The target is NirD, the small subunit of nitrite reductase, from Ferrimonas. Its binding site is formed mostly by loops, with a short stretch of strand, and the binder is a 122-residue nanobody.

Target sequence: MSTATVTKQWLDICASDDILIDCGACALVDNQQVAIFRLSSGDWYAIDNHDPIGGANVLSRGLVAEIDGTPTISSPLFRHHFSLQDGHCLQDQTISVATFPIRIDNGRVQLRAQR

Starting nanobody: QWQLVESGGGLVQAGGSLRLSCTASGFIVSRYPVGWYRQTAGNEREWVAFIQPDGDTIYADSVKGRFTISRDNAKNTVYLQMNSLKPEDTAVYYCATPRIDYSSGGGIKVYWGQGTPVTVSS

This is the structural model for those sequences.
């Protein structure tokens, strides 16, 4: 007897034009704060909004920068960097934040709550 | 080597004011971000306010408009001016600063003071 695998659905968040280029926005998805970033490259990223080093929900307020080819966000508290691609802290690679799948479909930003 | 020492805590009535001090030794405070946190028994530390080297400041929503963070570079000291105090502001207040090598893998260490207790009576 086979069992069906339940997969998480894409959640509709906002219009893609509601998010400014090289700026972050915060969405609440299943009581989890998710920071969403739209880069000038056309790439989109989503990470946990909580900065585990600074101890506050602030990463959507951070500054986007590219460091050695890696898109990053700097925390507004201590200015350490998290990779937008995989969530690791560049300065302390034992620490990371969760990343979330993100896509644009018919001009809408969509997330999956589970990576 | 890097040390932070808080002072200025005490007992104050609701509606009152208090100024906390965070004096640094072993480093120049104006070169690093410095923050204030507070903690009540049995709870995680809560971020309160932050000042950057360039002087930019940010505040938690719960204290915006009542608290002001500032810095006196000659005294190597960061202040938290707390006005319109409420009983829910009762906590041990800590200052913190990171020592960060911003290169990849360079490391982060957060330095904390010992804390200064603040009690706001109703």
């Amino acid at each position: 007897m086979s069992t069906a695998t339940v997969t998480k659905q894409w959640l509709d968040i906002c219009a893609s034009d509601d998010i400014l280029i090289d700026c972050g926005a915060c969405a609440l998805v299943d009581n989890q704060q998710v920071a969403i970033f739209r880069l000038s490259s056309g790439d989109w990223y989503a990470i946990d909004n909580h900065d585990p080093i600074g101890g506050a929900n602030v990463l959507s307020r951070g500054l986007v920068a590219e460091i050695d080819g890696t898109p990053t966000i700097s925390s507004p508290l201590f200015r350490h960097h998290f990779s937008l691609q995989d969530g690791h802290c560049l300065q302390d690679q034992t620490i990371s934040v969760a990343t979330f799948p993100i896509r644009i479909d018919n001009g809408r930003v969509q997330l999956r709550a589970q990576r | 080597q890097w040390q932070l020492v808080e002072s200025g805590g005490g007992l104050v009535q609701a509606g009152g004011s208090l100024r906390l001090s965070c004096t640094a030794s072993g480093f120049i405070v104006s070169r690093y971000p410095v923050g204030w946190y507070r903690q009540t028994a049995g709870n995680e530390r809560e971020w309160v306010a932050f000042i950057q080297p360039d002087g930019d400041t940010i505040y938690a929503d719960s204290v915006k408009g009542r608290f002001t963070i500032s810095r006196d570079n000659a005294k190597n000291t960061v202040y938290l001016q707390m006005n319109s105090l409420k009983p829910e502001d009762t906590a041990v207040y800590y200052c913190a600063t990171p020592r960060i090598d911003y290169s990849s893998g360079g490391g982060i260490k957060v330095y904390w003071g010992q804390g200064t207790p603040v009690t706001v009576s109703s």

Numbering is sequential along each chain and follows no antibody scheme. All structures and binding changes are computational predictions, not measurements. Initially, binder residues P33, F50, P98, I100 and V110 surround target F78, while CDR2 meets target P76, L77 and R79. Each variant is built on the incumbent, the best design so far.

I108L alters a CDR3 isoleucine that rests against target I53, H80 and Q91. The variant is predicted to bind far less tightly than the incumbent. It has no reliable modelled placement, but since leucine is equally large and similarly hydrophobic, side-chain branching probably matters here.

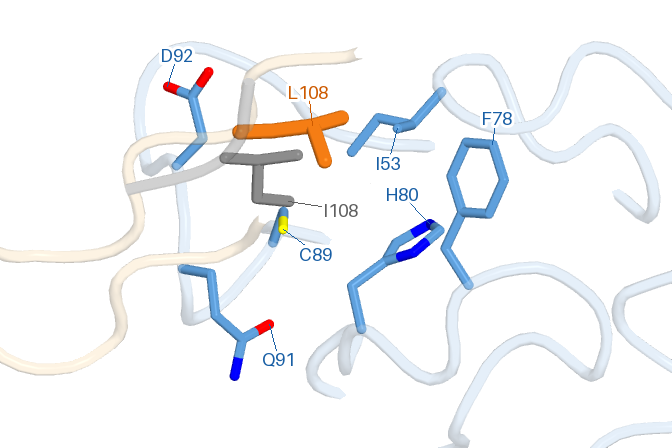
I108L overlaid on the earlier pose, with the old side chain gray, the new one orange and target residues, including I53, H80 and Q91, blue. Here and below, any dashes link polar atoms that lie close in one sampled model; only those that persist from model to model count as bonds in the text.

Y102S replaces a CDR3 tyrosine that lies against target R79, hydrogen-bonds to the F78 backbone and bonds to Q91 through its own backbone. With Y102S included, the binder is expected to underperform the incumbent by a wide margin. Its pose is uncertain; serine is presumably too short to cover the same surface.

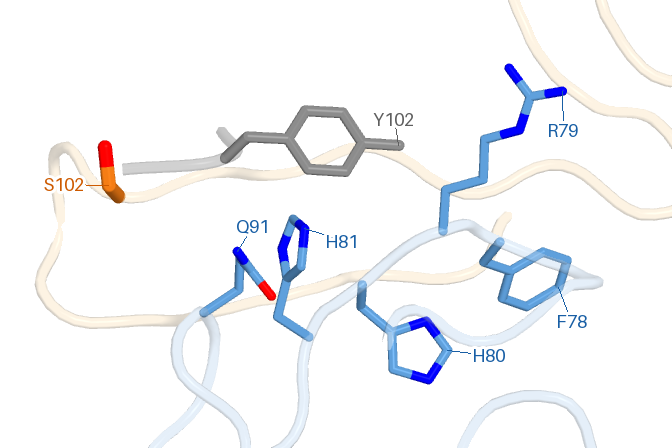
Y102S overlaid on the earlier pose, near target F78, R79 and Q91.

Y102W exchanges the same tyrosine, with its contacts to target F78, R79 and Q91, for a larger aromatic. Placed in the incumbent, it leaves predicted binding about where it was and is not retained. Tryptophan lies against Q91, suggesting that aromatic packing can compensate for the lost hydrogen bonds.

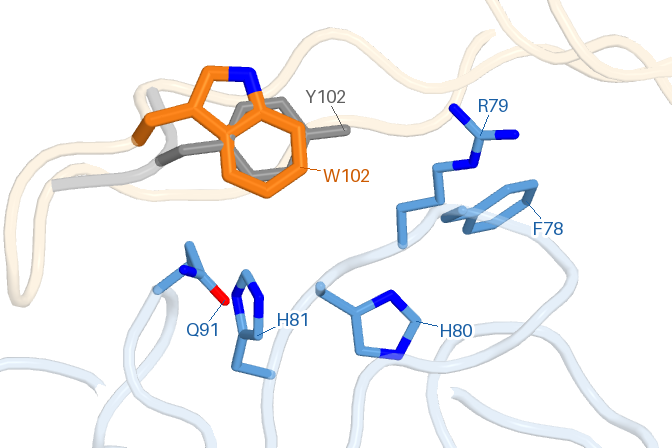
Y102W near target F78, R79 and Q91.

F50W+P53Y alters CDR2, where F50 contacts target L77 and F78 and P53 grazes R79. The modelled complex is weaker than the incumbent's. No dependable pose emerges, and although added bulk may crowd the interface, neither substitution can be blamed individually.

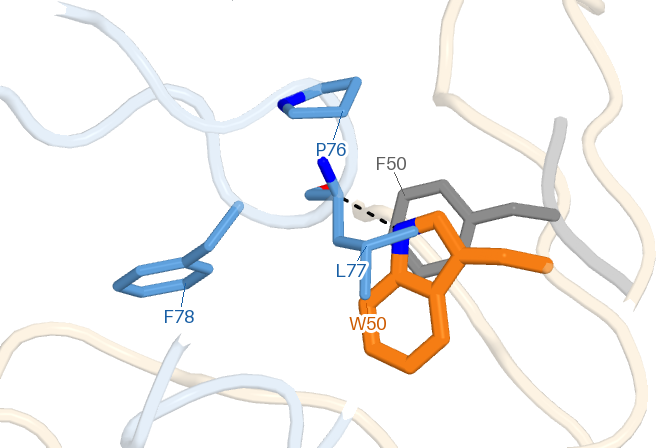
F50W beside target P76, L77 and F78.

Y102K puts a positive charge in place of the tyrosine beside target F78, R79 and Q91. With lysine there, the binder is predicted to underperform the incumbent. Its placement is unresolved, but loss of the ring is a plausible cause.

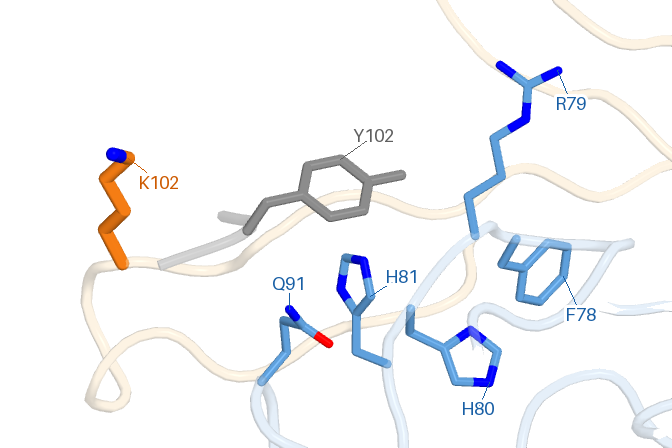
Y102K overlaid on the earlier pose, near target F78, R79 and Q91.

Y102E places a negative charge where that tyrosine meets target R79. It shifts computed binding unfavorably, again without a trustworthy pose. Since serine and both charges fall behind while tryptophan keeps pace, the position appears to prefer an aromatic ring.

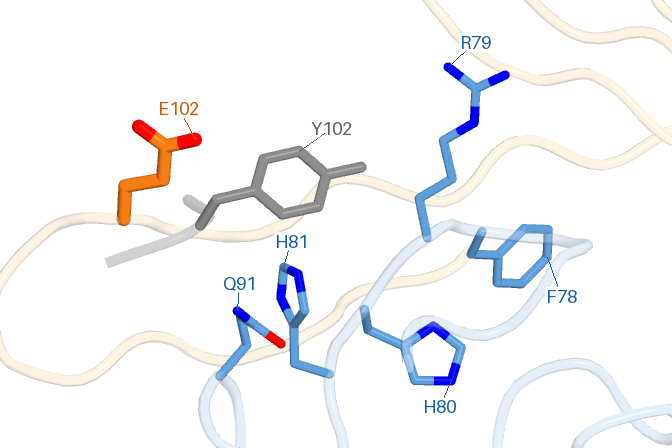
Y102E overlaid on the earlier pose, near target F78, R79 and Q91.

Q52H changes a CDR2 glutamine that hydrogen-bonds to the target backbone at P76 and L77 and both bonds to and leans on R79. The variant is predicted to bind more tightly and becomes the incumbent. Histidine keeps the backbone bonds and R79 packing, while binder D56 gains a salt bridge to R79 and binder I108 reaches target D92. The rigid ring may help organize this polar region.

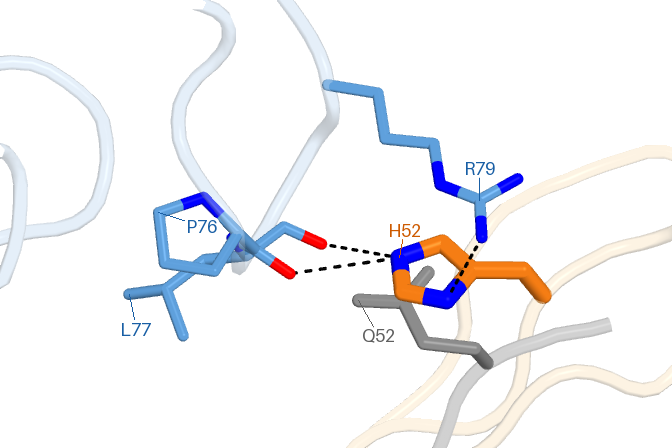
Q52H beside target P76, L77 and R79.

V110L lengthens a CDR3 valine that touches target F78. Carrying it, the binder is expected to fall far short of the incumbent. The pose is unreliable, but the space beside F78 may be too tight for leucine.

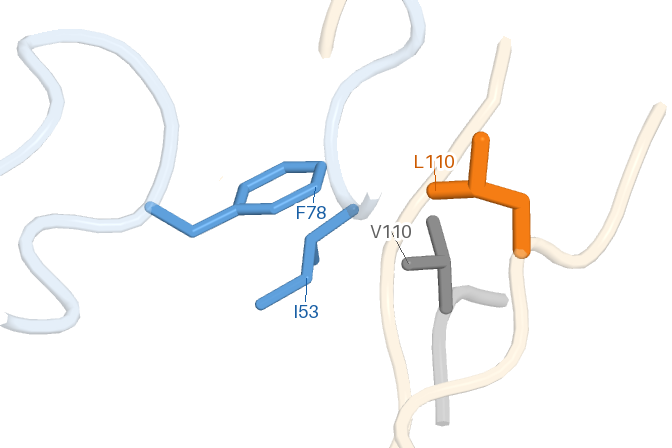
V110L near target I53 and F78.

I58L+G105N alters a CDR2 isoleucine that now contacts target P76 and L77, and a CDR3 glycine that now has no consistent partner. The pair shifts predicted binding unfavorably. L58 touches only P76, N105 finds no lasting contact, and binder H52 loses its bond to the L77 backbone. A looser hold on L77 may be responsible, though the substitutions are not tested separately.

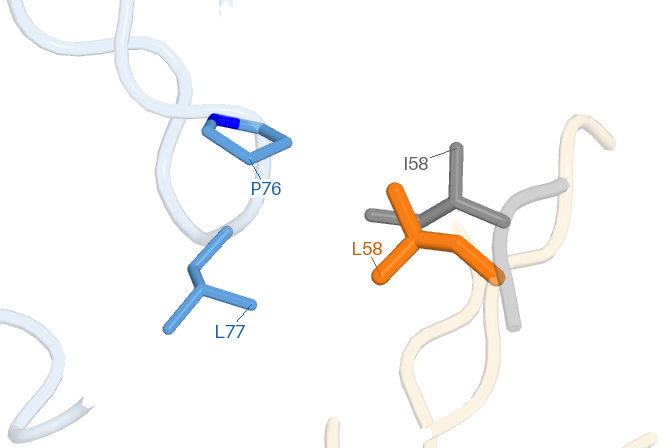
I58L beside target P76 and L77.

G107K adds a side chain to a CDR3 glycine whose backbone hydrogen-bonds to that of target Q91. The variant is modelled to bind less tightly than the incumbent. Lysine rests against target D92 without a salt bridge, which apparently does not repay the lost backbone bond.

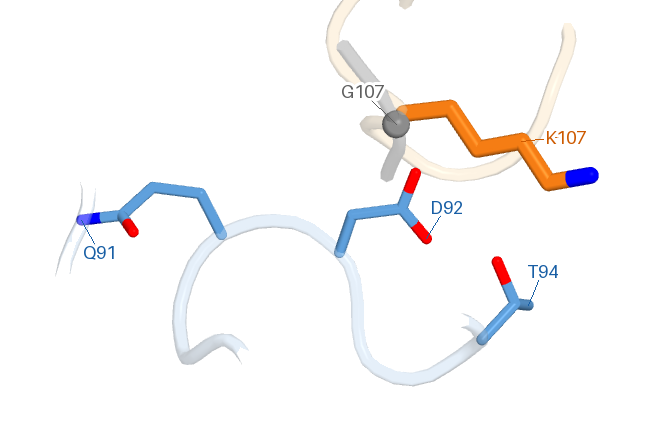
G107K near target Q91, D92 and T94.

G107R replaces the same glycine, backbone-bonded to target Q91, with arginine. With it, the binder is predicted to outbind the incumbent by a wide margin, and the substitution is carried forward. Arginine contacts target D92 and T94 and forms a salt bridge with D92. Binder I100 regains its contact with target F78, as does Y102 with F78 and R79. Given the lysine result, the reach and geometry of the guanidinium group probably matter more than charge alone.

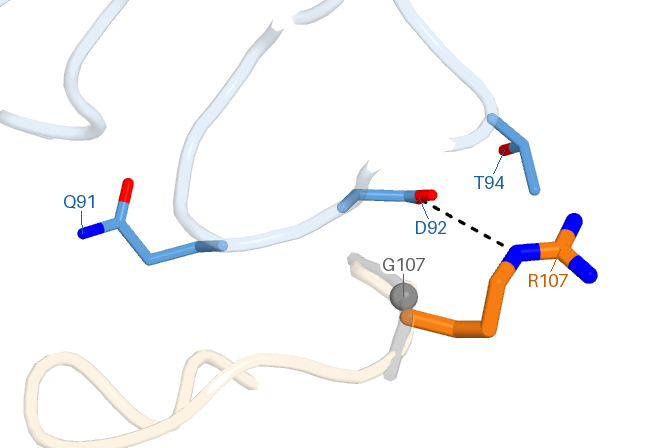
G107R near target Q91, D92 and T94.

P98A+S103R changes CDR3 at a proline touching target F78 and a serine with no regular target contact. Together they shift computed binding favorably, giving a new incumbent. A98 still touches F78 and R103 finds no stable partner, so the contacts neither explain the gain nor assign it to one substitution.

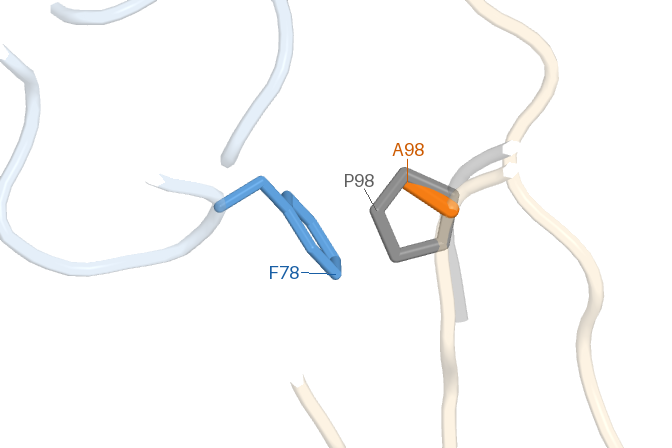
P98A beside target F78.

H52A+V110L removes the histidine that now hydrogen-bonds to target R79 and the P76 and L77 backbone, and enlarges the valine against F78. The predicted complex is far weaker than the incumbent's. L110 still meets F78, but A52 only brushes R79, binder D54 loses its salt bridge to R79, and binder W47 leaves target R61. Loss of the polar network probably contributes, although V110L alone is already very costly in an earlier incumbent.

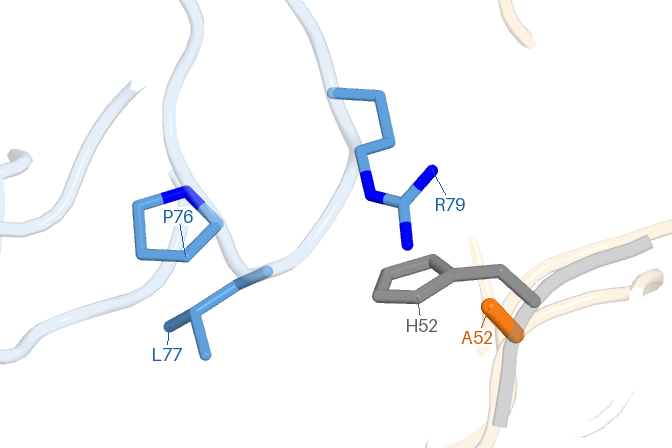
H52A beside target P76, L77 and R79.

F50P+D54N replaces the phenylalanine against target L77 and F78 and neutralizes an aspartate paired with R79. With both included, the binder is expected to trail the incumbent badly. P50 scarcely reaches P76 and L77, and N54 merely grazes R79. Binder Y37 and H52 lose their bonds to the target backbone at G54 and L77, respectively. New contacts, binder Y37 against L77 and a salt bridge from binder D61 to target R61, seem unable to offset these combined losses.

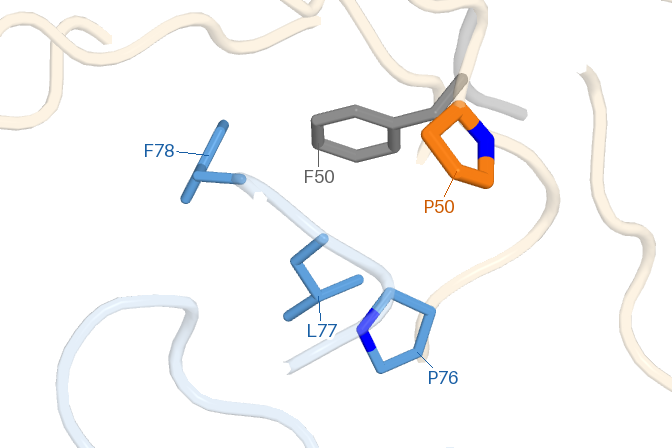
F50P beside target P76, L77 and F78.

I108H puts a polar ring in place of the isoleucine contacting target I53, H80, Q91 and D92. It shifts predicted binding unfavorably. Histidine keeps I53 and D92, adds a hydrogen bond to D92 and reaches target I95, but gives up H80 and Q91. Taken with I108L, this suggests that isoleucine's particular shape is worth more than an added polar bond.

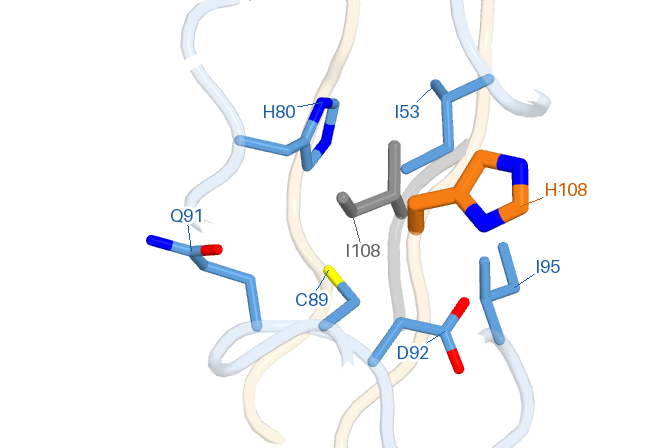
I108H among target I53, H80, Q91, D92 and I95.

G105Q extends a glycine that now lightly touches target Q93. The variant is computed to bind about as tightly as the incumbent, which stays. Glutamine settles against Q93, a contact that may be too peripheral to matter.

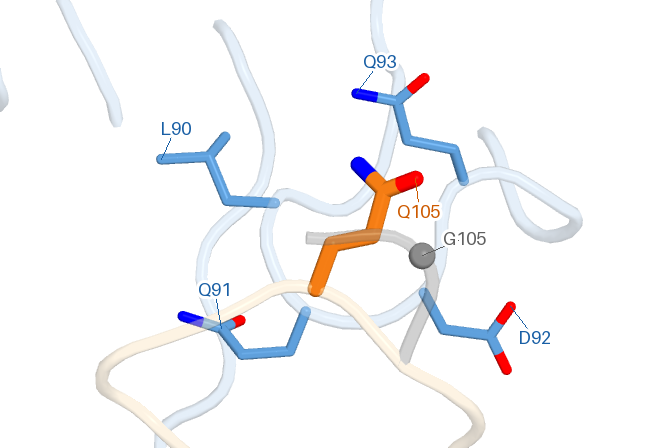
G105Q near target L90, Q91, D92 and Q93.

G105K places lysine at the same glycine bordering target Q93. With it, the binder is expected to track the incumbent closely, and glycine is kept. Lysine also lies against Q93, consistent with a tolerant position at the rim.

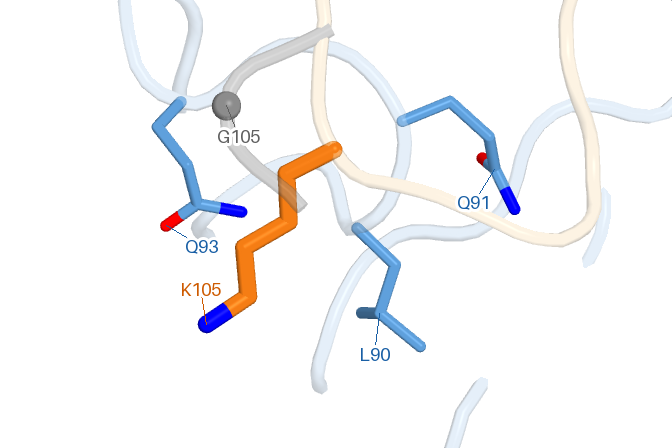
G105K near target L90, Q91 and Q93.

The best design overall is Q52H+P98A+S103R+G107R. It has a confidently modelled interface and is predicted to bind far more tightly than the starting nanobody.

Final sequence: QWQLVESGGGLVQAGGSLRLSCTASGFIVSRYPVGWYRQTAGNEREWVAFIHPDGDTIYADSVKGRFTISRDNAKNTVYLQMNSLKPEDTAVYYCATARIDYRSGGRIKVYWGQGTPVTVSS

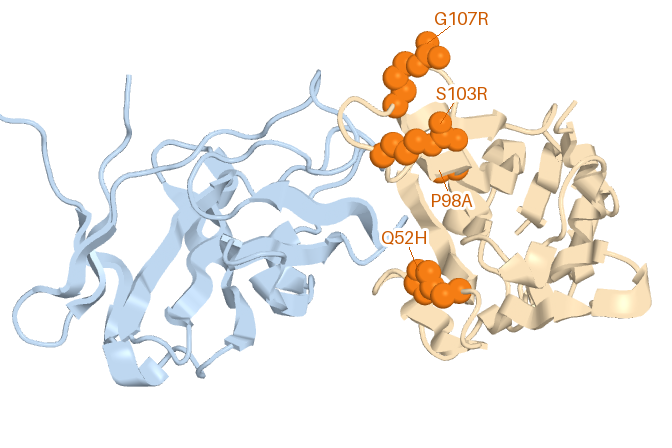
The final complex, with the target pale blue, the binder pale orange and side chains that differ from the start as orange spheres.

The predictions favor a closely fitted hydrophobic surface around target L77 and F78, supplied by binder P33, W47, F50, A98, I100 and V110, with framework Y37 bonding to the target backbone at G54. Beside it, they favor histidine at binder position 52 to engage the P76 and L77 backbone, and aspartates at 54 and 56 to pair with target R79. In CDR3 they prefer an aromatic at 102, isoleucine at 108 and arginine at 107, although the arginine's salt bridge to target D92 is not among the final model's contacts. A98 and R103 are supported only as a pair, and position 105 accepts glycine, glutamine or lysine.

The predictions disfavor leucine at binder positions 108 and 110, histidine at 108, small or charged residues at 102, lysine at 107, and the paired substitutions that disturb F50, H52, D54 or I58. Against this site, even conservative exchanges can be costly in the model, so a side chain's shape deserves as much attention as its chemical class.